A patch of β-strands lined with tyrosines and charged side chains poses a mixed chemical problem. A binder has to cover aromatic rings without stranding their hydroxyl groups, and it has to settle among both acids and bases. The patch considered here belongs to YcfL, an outer membrane lipoprotein from Vibrionaceae, and the binder is a helical miniprotein of 90 residues. Every structure and every effect on binding described here is a computational judgment of a predicted interface, not a measurement.

Target sequence: MKYLSILLFAFALTACSTTTSGISIESSNQNVVIGNSSLANRLSIERATVGHNNGLMKAGVPVTSKINSDLELQYRFYWYDGQGLEISGSDSPWRQFILHGKDTMTLQAMARSLEAKQYRIYIREANY

Starting binder: SREEKIRRLREHLSRKFRKQIEDNPELRADFEEKMDEAEAEYEQGGSVSIVDMLMSNFLRRQRAKLGPESSIGSREAILAAAAIIRRFLQ

The predicted pose of the binder on its target:
């Protein structure tokens, strides 16, 4: 069963991601990639949201710190069309923020193309 | 060791896709761009998941450009790349 599960779902790393299917339209319900397991353990990620403003997709990802000290974080959005293909030239810049202990902040971005139908966010600790 | 792991992965994928990359400068540029990004993220502590995402983005783009029957954009190539990434970086 263990090895069969890996084979049936096109490998564990991509099976946990909504972006593993290169030719199918995927749900955008779980859209977050965390830099490493240590950071993942210190954050609580609430359900990613999808909205629209003048037809453009609006992303929202509520992030809560589980620890008492500050976290200096960076994040970047990746945008995809309805076929799951990354949109060229849609790279969002890196954004940096401080997440205070036990606080929640919603990370937001607006797509720059009407073609955007899915998104993913990558969150990592800032490097000094 | 992270630098060595990602370097070995890059060498392996470059060898695996050598024929397609050498014959197509645009594909080579796309591969190098995504591989550079993946390498930078992994070396500074990024997870295997970000490498997998970036390489999946590259392969899906090639599938869209070259078709699902191409050796680099096929379902088999996408699955193989994910397995290779996990094997080299875990």
């Amino acid at each position: 069963m263990k090895y069969l599960s890996i084979l049936l779902f096109a490998f564990a790393l991509t099976a946990c991601s909504t972006t593993t299917s290169g030719i199918s339209i995927e749900s955008s319900n779980q859209n977050v990639v965390i830099g490493n397991s240590s950071l993942a353990n210190r954050l609580s990620i609430e359900r990613a949201t999808v909205g629209h403003n003048n037809g453009l997709m609006k992303a929202g990802v509520p992030v809560t710190s589980k620890i008492n000290s500050d976290l200096e974080l960076q994040y970047r959005f990746y945008w995809y069309d309805g076929q799951g293909l990354e949109i060229s030239g849609s790279d969002s810049p890196w954004r940096q923020f401080i997440l205070h202990g036990k606080d929640t902040m919603t990370l937001q971005a607006m797509a720059r193309s009407l073609e955007a139908k899915q998104y993913r966010i990558y969150i990592r600790e800032a490097n000094y | 060791s992270r630098e060595e792991k990602i370097r070995r992965l890059r060498e392996h994928l470059s060898r695996k896709f050598r024929k397609q990359i050498e014959d197509n400068p645009e594909l080579r540029a796309d591969f190098e761009e995504k591989m550079d990004e993946a390498e930078a993220e992994y070396e500074q502590g990024g997870s295997v998941s970000i490498v997998d995402m970036l390489m999946s983005n590259f392969l899906r783009r090639q599938r869209a450009k070259l078709g699902p029957e191409s050796s680099i954009g096929s379902r088999e190539a996408i699955l193989a790349a994910a397995a290779i990434i996990r094997r080299f970086l875990q």

The starting binder approaches mainly through its second and third helices. From helix 2, Lys34 pairs with the target's Glu86, Glu37 with its Arg76, and Glu41 with its Arg124. From helix 3, Ile50, Met53, Leu54 and Asn57 lie over the target's Tyr122, Tyr78 and Tyr80, while Ala64 meets its Leu85. Each mutant is compared with the parent, the best design up to that point.

The mutation Q44R, in helix 2, is predicted to boost binding. The original glutamine only grazes the target's Arg124. The arginine lies against that residue and hydrogen-bonds to the backbone of the target's Glu125, with some movement of the binder. Two positive charges are now neighbors, but guanidinium groups can stack, and the added contact and hydrogen bond plausibly outweigh the repulsion. This mutant becomes the parent.

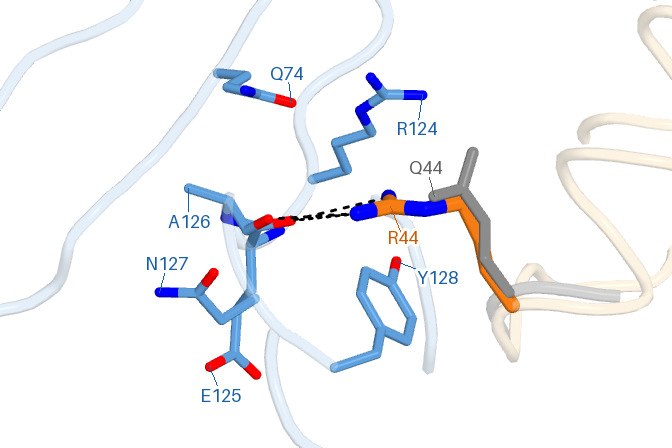
Q44R near the target's Arg124, Glu125 and Tyr128, with the old side chain in gray, the new one in orange and target residues in blue. Throughout, dashed lines are the polar contacts of just the one model drawn; the discussion ignores those that don't recur across predictions.

With E37Y and N57Y together, the modelled interface deteriorates sharply. In the parent, Glu37 pairs with the target's Arg76 and hydrogen-bonds to its Tyr78, while Asn57 hydrogen-bonds to its Tyr80. The mutant has no reliable placement on the target. Two bulky rings may be more than this space can take, though the blame cannot be divided between them. The parent stays.

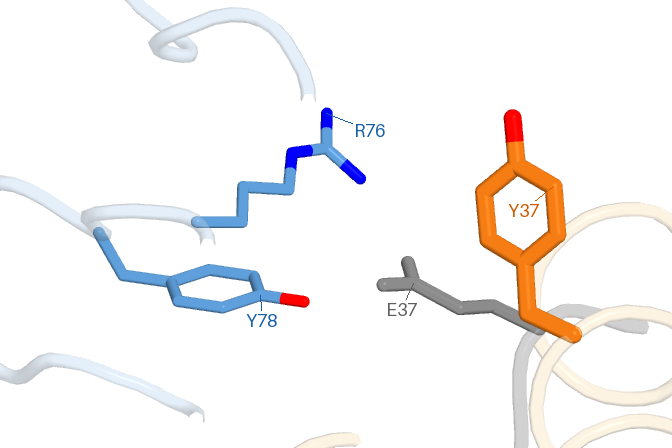
E37Y overlaid on the parent's pose, beside the target's Arg76 and Tyr78.

I50V, in helix 3, is expected to hurt. Valine still touches the target's Tyr122, as isoleucine does, but the binder sits differently. Valine is one carbon smaller and probably covers the ring less fully, so the same contact is worth less. Isoleucine is retained.

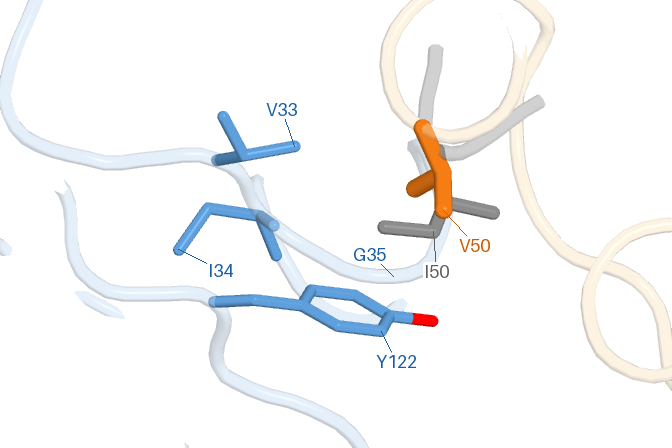
I50V among the target's Val33, Ile34, Gly35 and Tyr122.

The double mutant S47A, L54Q comes out far behind in the prediction. The parent's Ser47, in the loop between helices 2 and 3, makes a backbone-to-backbone hydrogen bond with the target's Gly35, and its Leu54 rests on the target's Tyr78. No dependable complex emerges for the mutant. Alanine could in principle make the same backbone bond, so a polar amide replacing a hydrophobic contact is the likelier cause, though this pair cannot prove it. Neither mutation is kept.

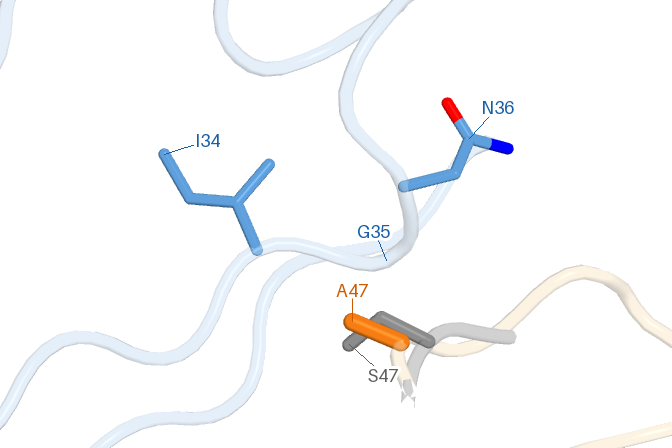
S47A overlaid on the parent's pose, next to the target's Ile34, Gly35 and Asn36.

Combining S47D with R60Q is predicted to be helpful. Asp47 preserves the backbone bond to the target's Gly35, and as the binder adjusts, the backbone of its Gly45 gains a hydrogen bond to the target's Asn36. In helix 3, Arg60 only brushes the target's Gly84 and Leu85, and Gln60 is similarly marginal. A better seated loop could explain the gain, but neither mutation can be credited alone. Both pass into the new parent.

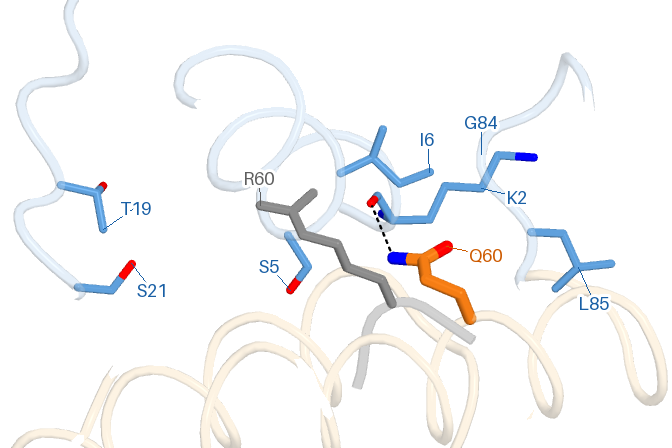
R60Q with nearby target residues, including Gly84 and Leu85.

When E37A and A83L are introduced, the modelled interface improves. Ala37 gives up the glutamate's bonds to the target's Arg76 and Tyr78, and position 83, in helix 4, makes no lasting contact as either residue. The binder shifts, losing the Gly45 hydrogen bond and a salt bridge from its Arg61 to the target's Glu86, and its Asp30 moves near that same acid. These contacts do not explain the gain, but they show that the Glu37 salt bridge is dispensable here. Both mutations are carried forward.

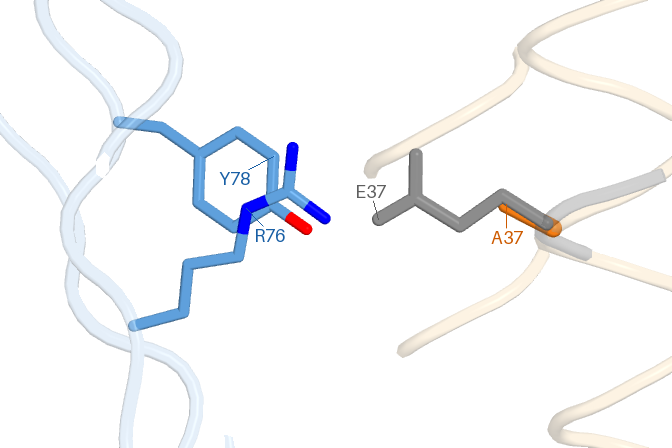
E37A opposite the target's Arg76 and Tyr78.

The pair I50S and N57F is predicted to diminish binding severely. In this parent, Ile50 touches the target's Val33 as well as Tyr122, and Asn57 still hydrogen-bonds to the target's Tyr80. The mutant cannot be placed with confidence. Serine removes hydrophobic bulk at one site, while phenylalanine adds bulk and forfeits a hydrogen bond at the other, and either could be responsible. The parent is unchanged.

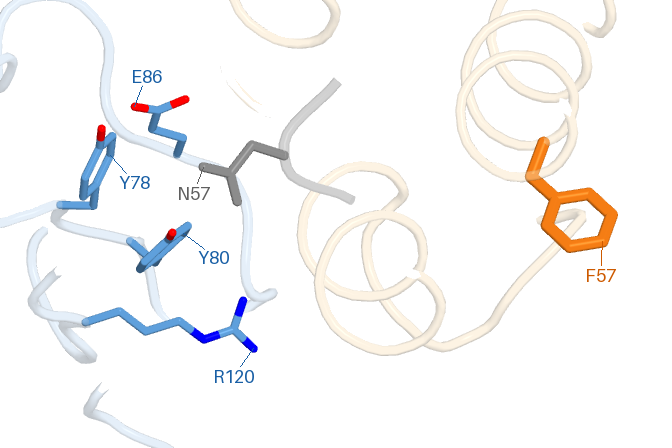
N57F overlaid on the parent's pose, among the target's Tyr78, Tyr80, Glu86 and Arg120.

E33F with R61P is expected to hurt badly. The binder's Glu33 sits near the target's Asp91, and phenylalanine removes that clash of charges but finds no stable partner. Arg61 lies along the target's Leu85 and hydrogen-bonds to the backbone of its Glu86, whereas Pro61 scarcely reaches Leu85. The binder moves, and its Asp47 loses touch with the target's Asn36. Proline lacks a backbone NH and may distort helix 3, making it the stronger suspect. Both mutations are dropped.

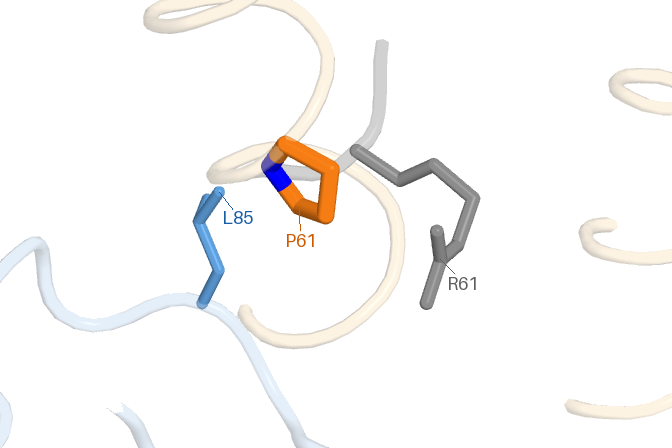
R61P beside the target's Leu85, with the old binder overlaid on the mutant's pose.

For D47S with I50A, the prediction is much poorer than for the parent. Asp47 contacts the target's Gly35 and Asn36, and Ile50 its Val33 and Tyr122, but the mutant yields no trustworthy arrangement. Serine served at position 47 in earlier parents, so suspicion falls on Ala50, whose methyl group is probably too short to span the hydrophobic patch. The parent stands.

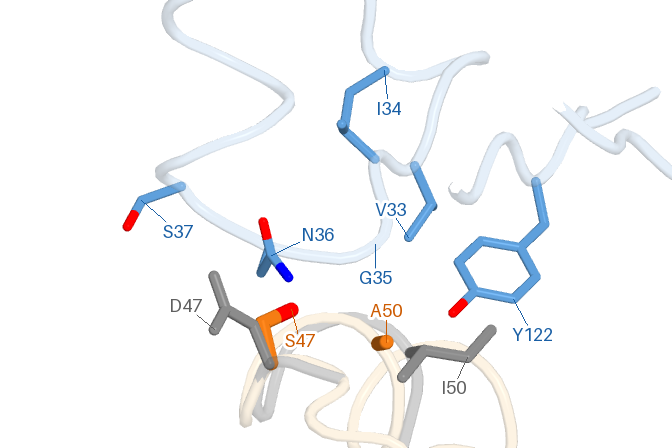
D47S and I50A overlaid on the parent's pose, near the target's Val33, Gly35, Asn36 and Tyr122.

Together, D47Q and M53L are predicted to be very harmful. Besides altering the loop residue that meets the target's Gly35 and Asn36, they replace a methionine that reaches the target's Val33, Tyr78 and Arg120. The model finds no convincing way to dock the mutant. Branched leucine may fit poorly where flexible methionine can thread between neighbors, but the loop mutation could matter too. Neither is adopted.

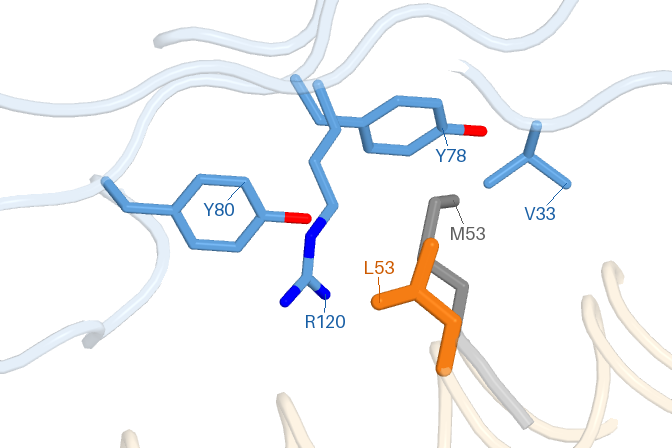
M53L overlaid on the parent's pose, among the target's Val33, Tyr78, Tyr80 and Arg120.

The mutant carrying E41Y and I50A falls well behind in the prediction. The parent's Glu41 hydrogen-bonds to the target's Tyr122 and forms a salt bridge with its Arg124, while Ile50 also leans on Tyr122. The mutant's position is left uncertain. Both partners of that tyrosine change at once, and the ring at position 41 cannot replace the lost charge, so either mutation might suffice. The parent is kept.

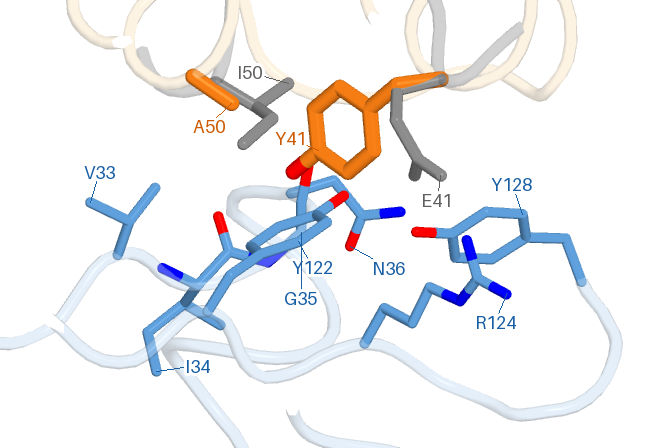
E41Y and I50A overlaid on the parent's pose, near the target's Val33, Tyr122 and Arg124.

N57D paired with I84L is predicted to diminish binding. Asp57 keeps the hydrogen bond to the target's Tyr80 and gains a salt bridge with its Arg120, but brings a negative charge near its Glu86. The binder shifts, and its Arg61 lets go of the target's Leu85 and the backbone of Glu86. Position 84, in helix 4, has no consistent target contact before or after. The new salt bridge apparently does not cover the losses, and the pair is set aside.

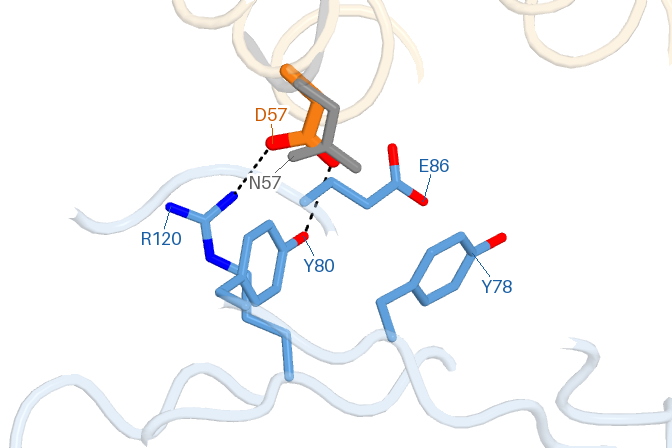
N57D, from the double mutant, among the target's Tyr78, Tyr80, Glu86 and Arg120.

N57D on its own comes out behind the parent in the prediction. Again the aspartate hydrogen-bonds to the target's Tyr80 and sits near its Glu86, this time without the bridge to Arg120. In the altered pose, the binder's Arg61 trades its hydrogen bond to the Glu86 backbone for a salt bridge, and its Gly45 regains the bond to the target's Asn36. This mutation is thus enough to do harm, probably by placing one carboxylate beside another. Asparagine remains.

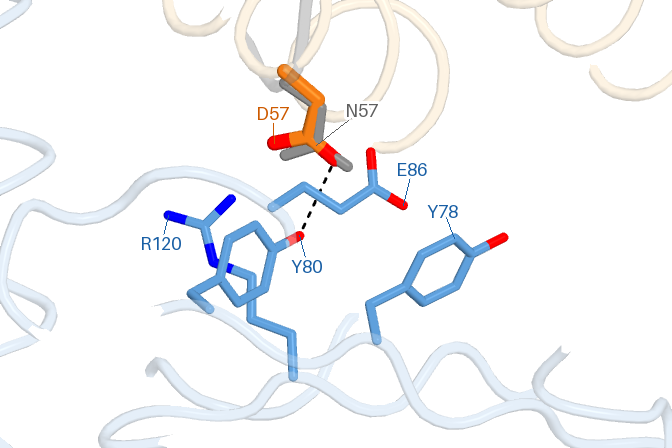
N57D as a single mutation, among the target's Tyr78, Tyr80, Glu86 and Arg120.

K34L and E41N, both in helix 2, make the modelled interface deteriorate greatly. They remove the charges that pair with the target's Glu86 and Arg124, respectively, and no credible complex is predicted. Leucine cannot form a salt bridge, and asparagine is both neutral and shorter than glutamate, so the helix may lose its electrostatic hold. Their separate costs are unknown, and both are discarded.

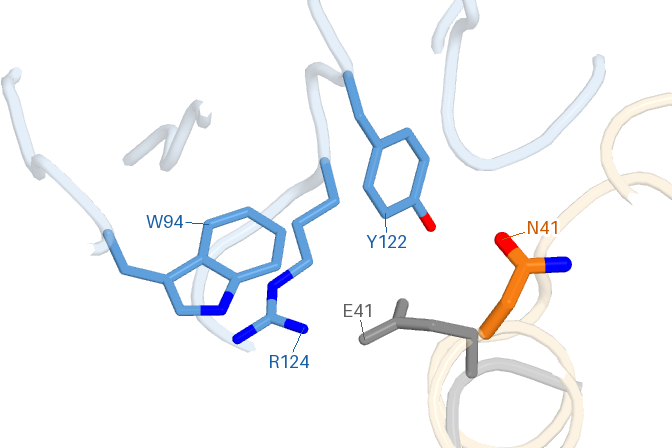
E41N overlaid on the parent's pose, near the target's Trp94, Tyr122 and Arg124.

The single mutation L54V is predicted to be strongly harmful. Leucine rests against the target's Tyr78, but valine makes no sustained contact with the target. The binder moves, and its Asp47 slips away from the target's Asn36. Valine is shorter, branches nearer the backbone and is less suited to helices, which suggests that this position needs reach as well as hydrophobicity. Leucine stays.

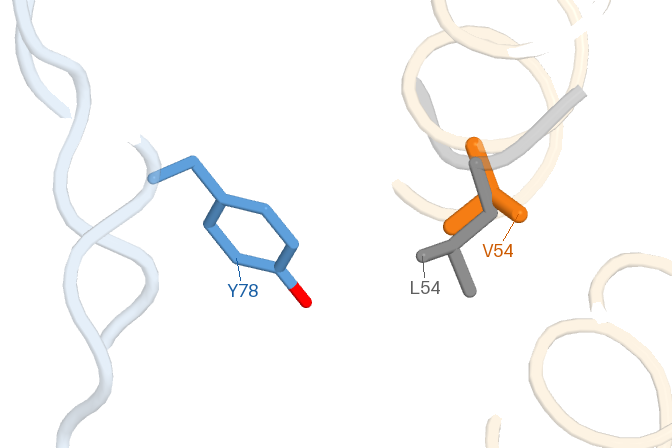
L54V opposite the target's Tyr78.

E41K is expected to hurt binding considerably. Glutamate here accepts a hydrogen bond from the target's Tyr122 and pairs with its Arg124, whereas the lysine mutant has no reliable docked position. Reversing the charge would turn attraction into repulsion, close to where the binder's Arg44 already adds positive charge. This reading fits the tyrosine and asparagine mutants, which also lack the acid. The parent is retained.

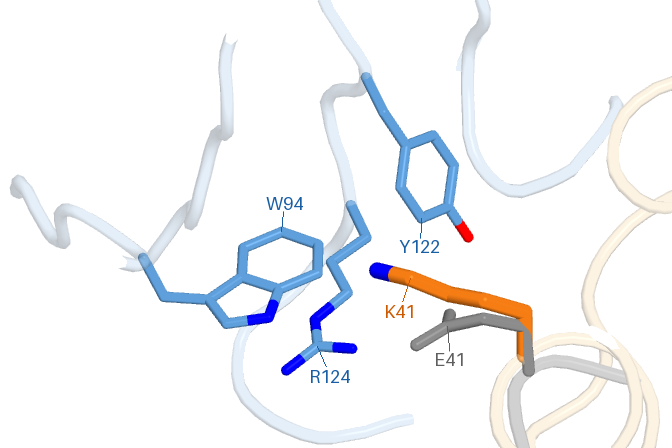
E41K overlaid on the parent's pose, near the target's Trp94, Tyr122 and Arg124.

The best design overall carries E37A, Q44R, S47D, R60Q and A83L. It comes out far ahead of the starting binder in the prediction, and its interface is modelled with confidence.

Final binder: SREEKIRRLREHLSRKFRKQIEDNPELRADFEEKMDAAEAEYERGGDVSIVDMLMSNFLQRQRAKLGPESSIGSREAILAAALIIRRFLQ

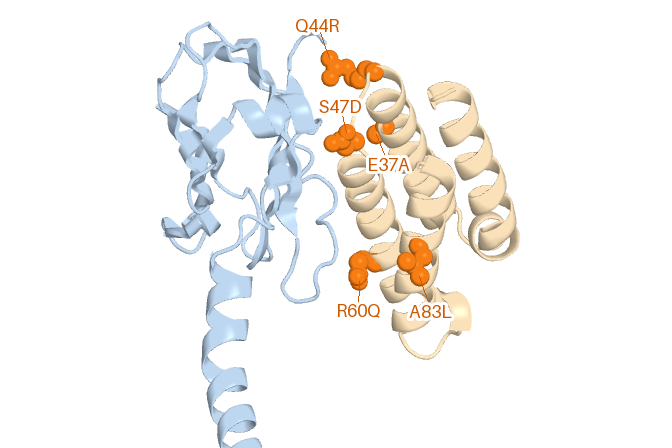
The final complex, with the target in pale blue, the binder in pale orange and side chains that differ from the start as orange spheres.

For this target, the predictions favor a hydrophobic center with full-length side chains: the binder's Ile50 against the target's Val33 and Tyr122, and its Leu54 against Tyr78. Shortening either to valine is predicted to weaken binding. The binder's Met53 completes this patch, although it is changed only alongside another mutation.

Around that center, the predictions favor an acid at binder position 41 for the target's Tyr122 and Arg124, an arginine at 44 that reaches the backbone of its Glu125 and Ala126, and a neutral amide at 57 for its Tyr80. With less direct evidence, they support keeping the binder's Lys34 and Arg61 near the target's Glu86, and the loop backbone at 47 against its Gly35. Binder position 37 needs no salt bridge. The changes to avoid are smaller side chains at 50 or 54, a positive charge at 41 and a negative one at 57, and probably also aromatic rings at 57 and proline within helix 3.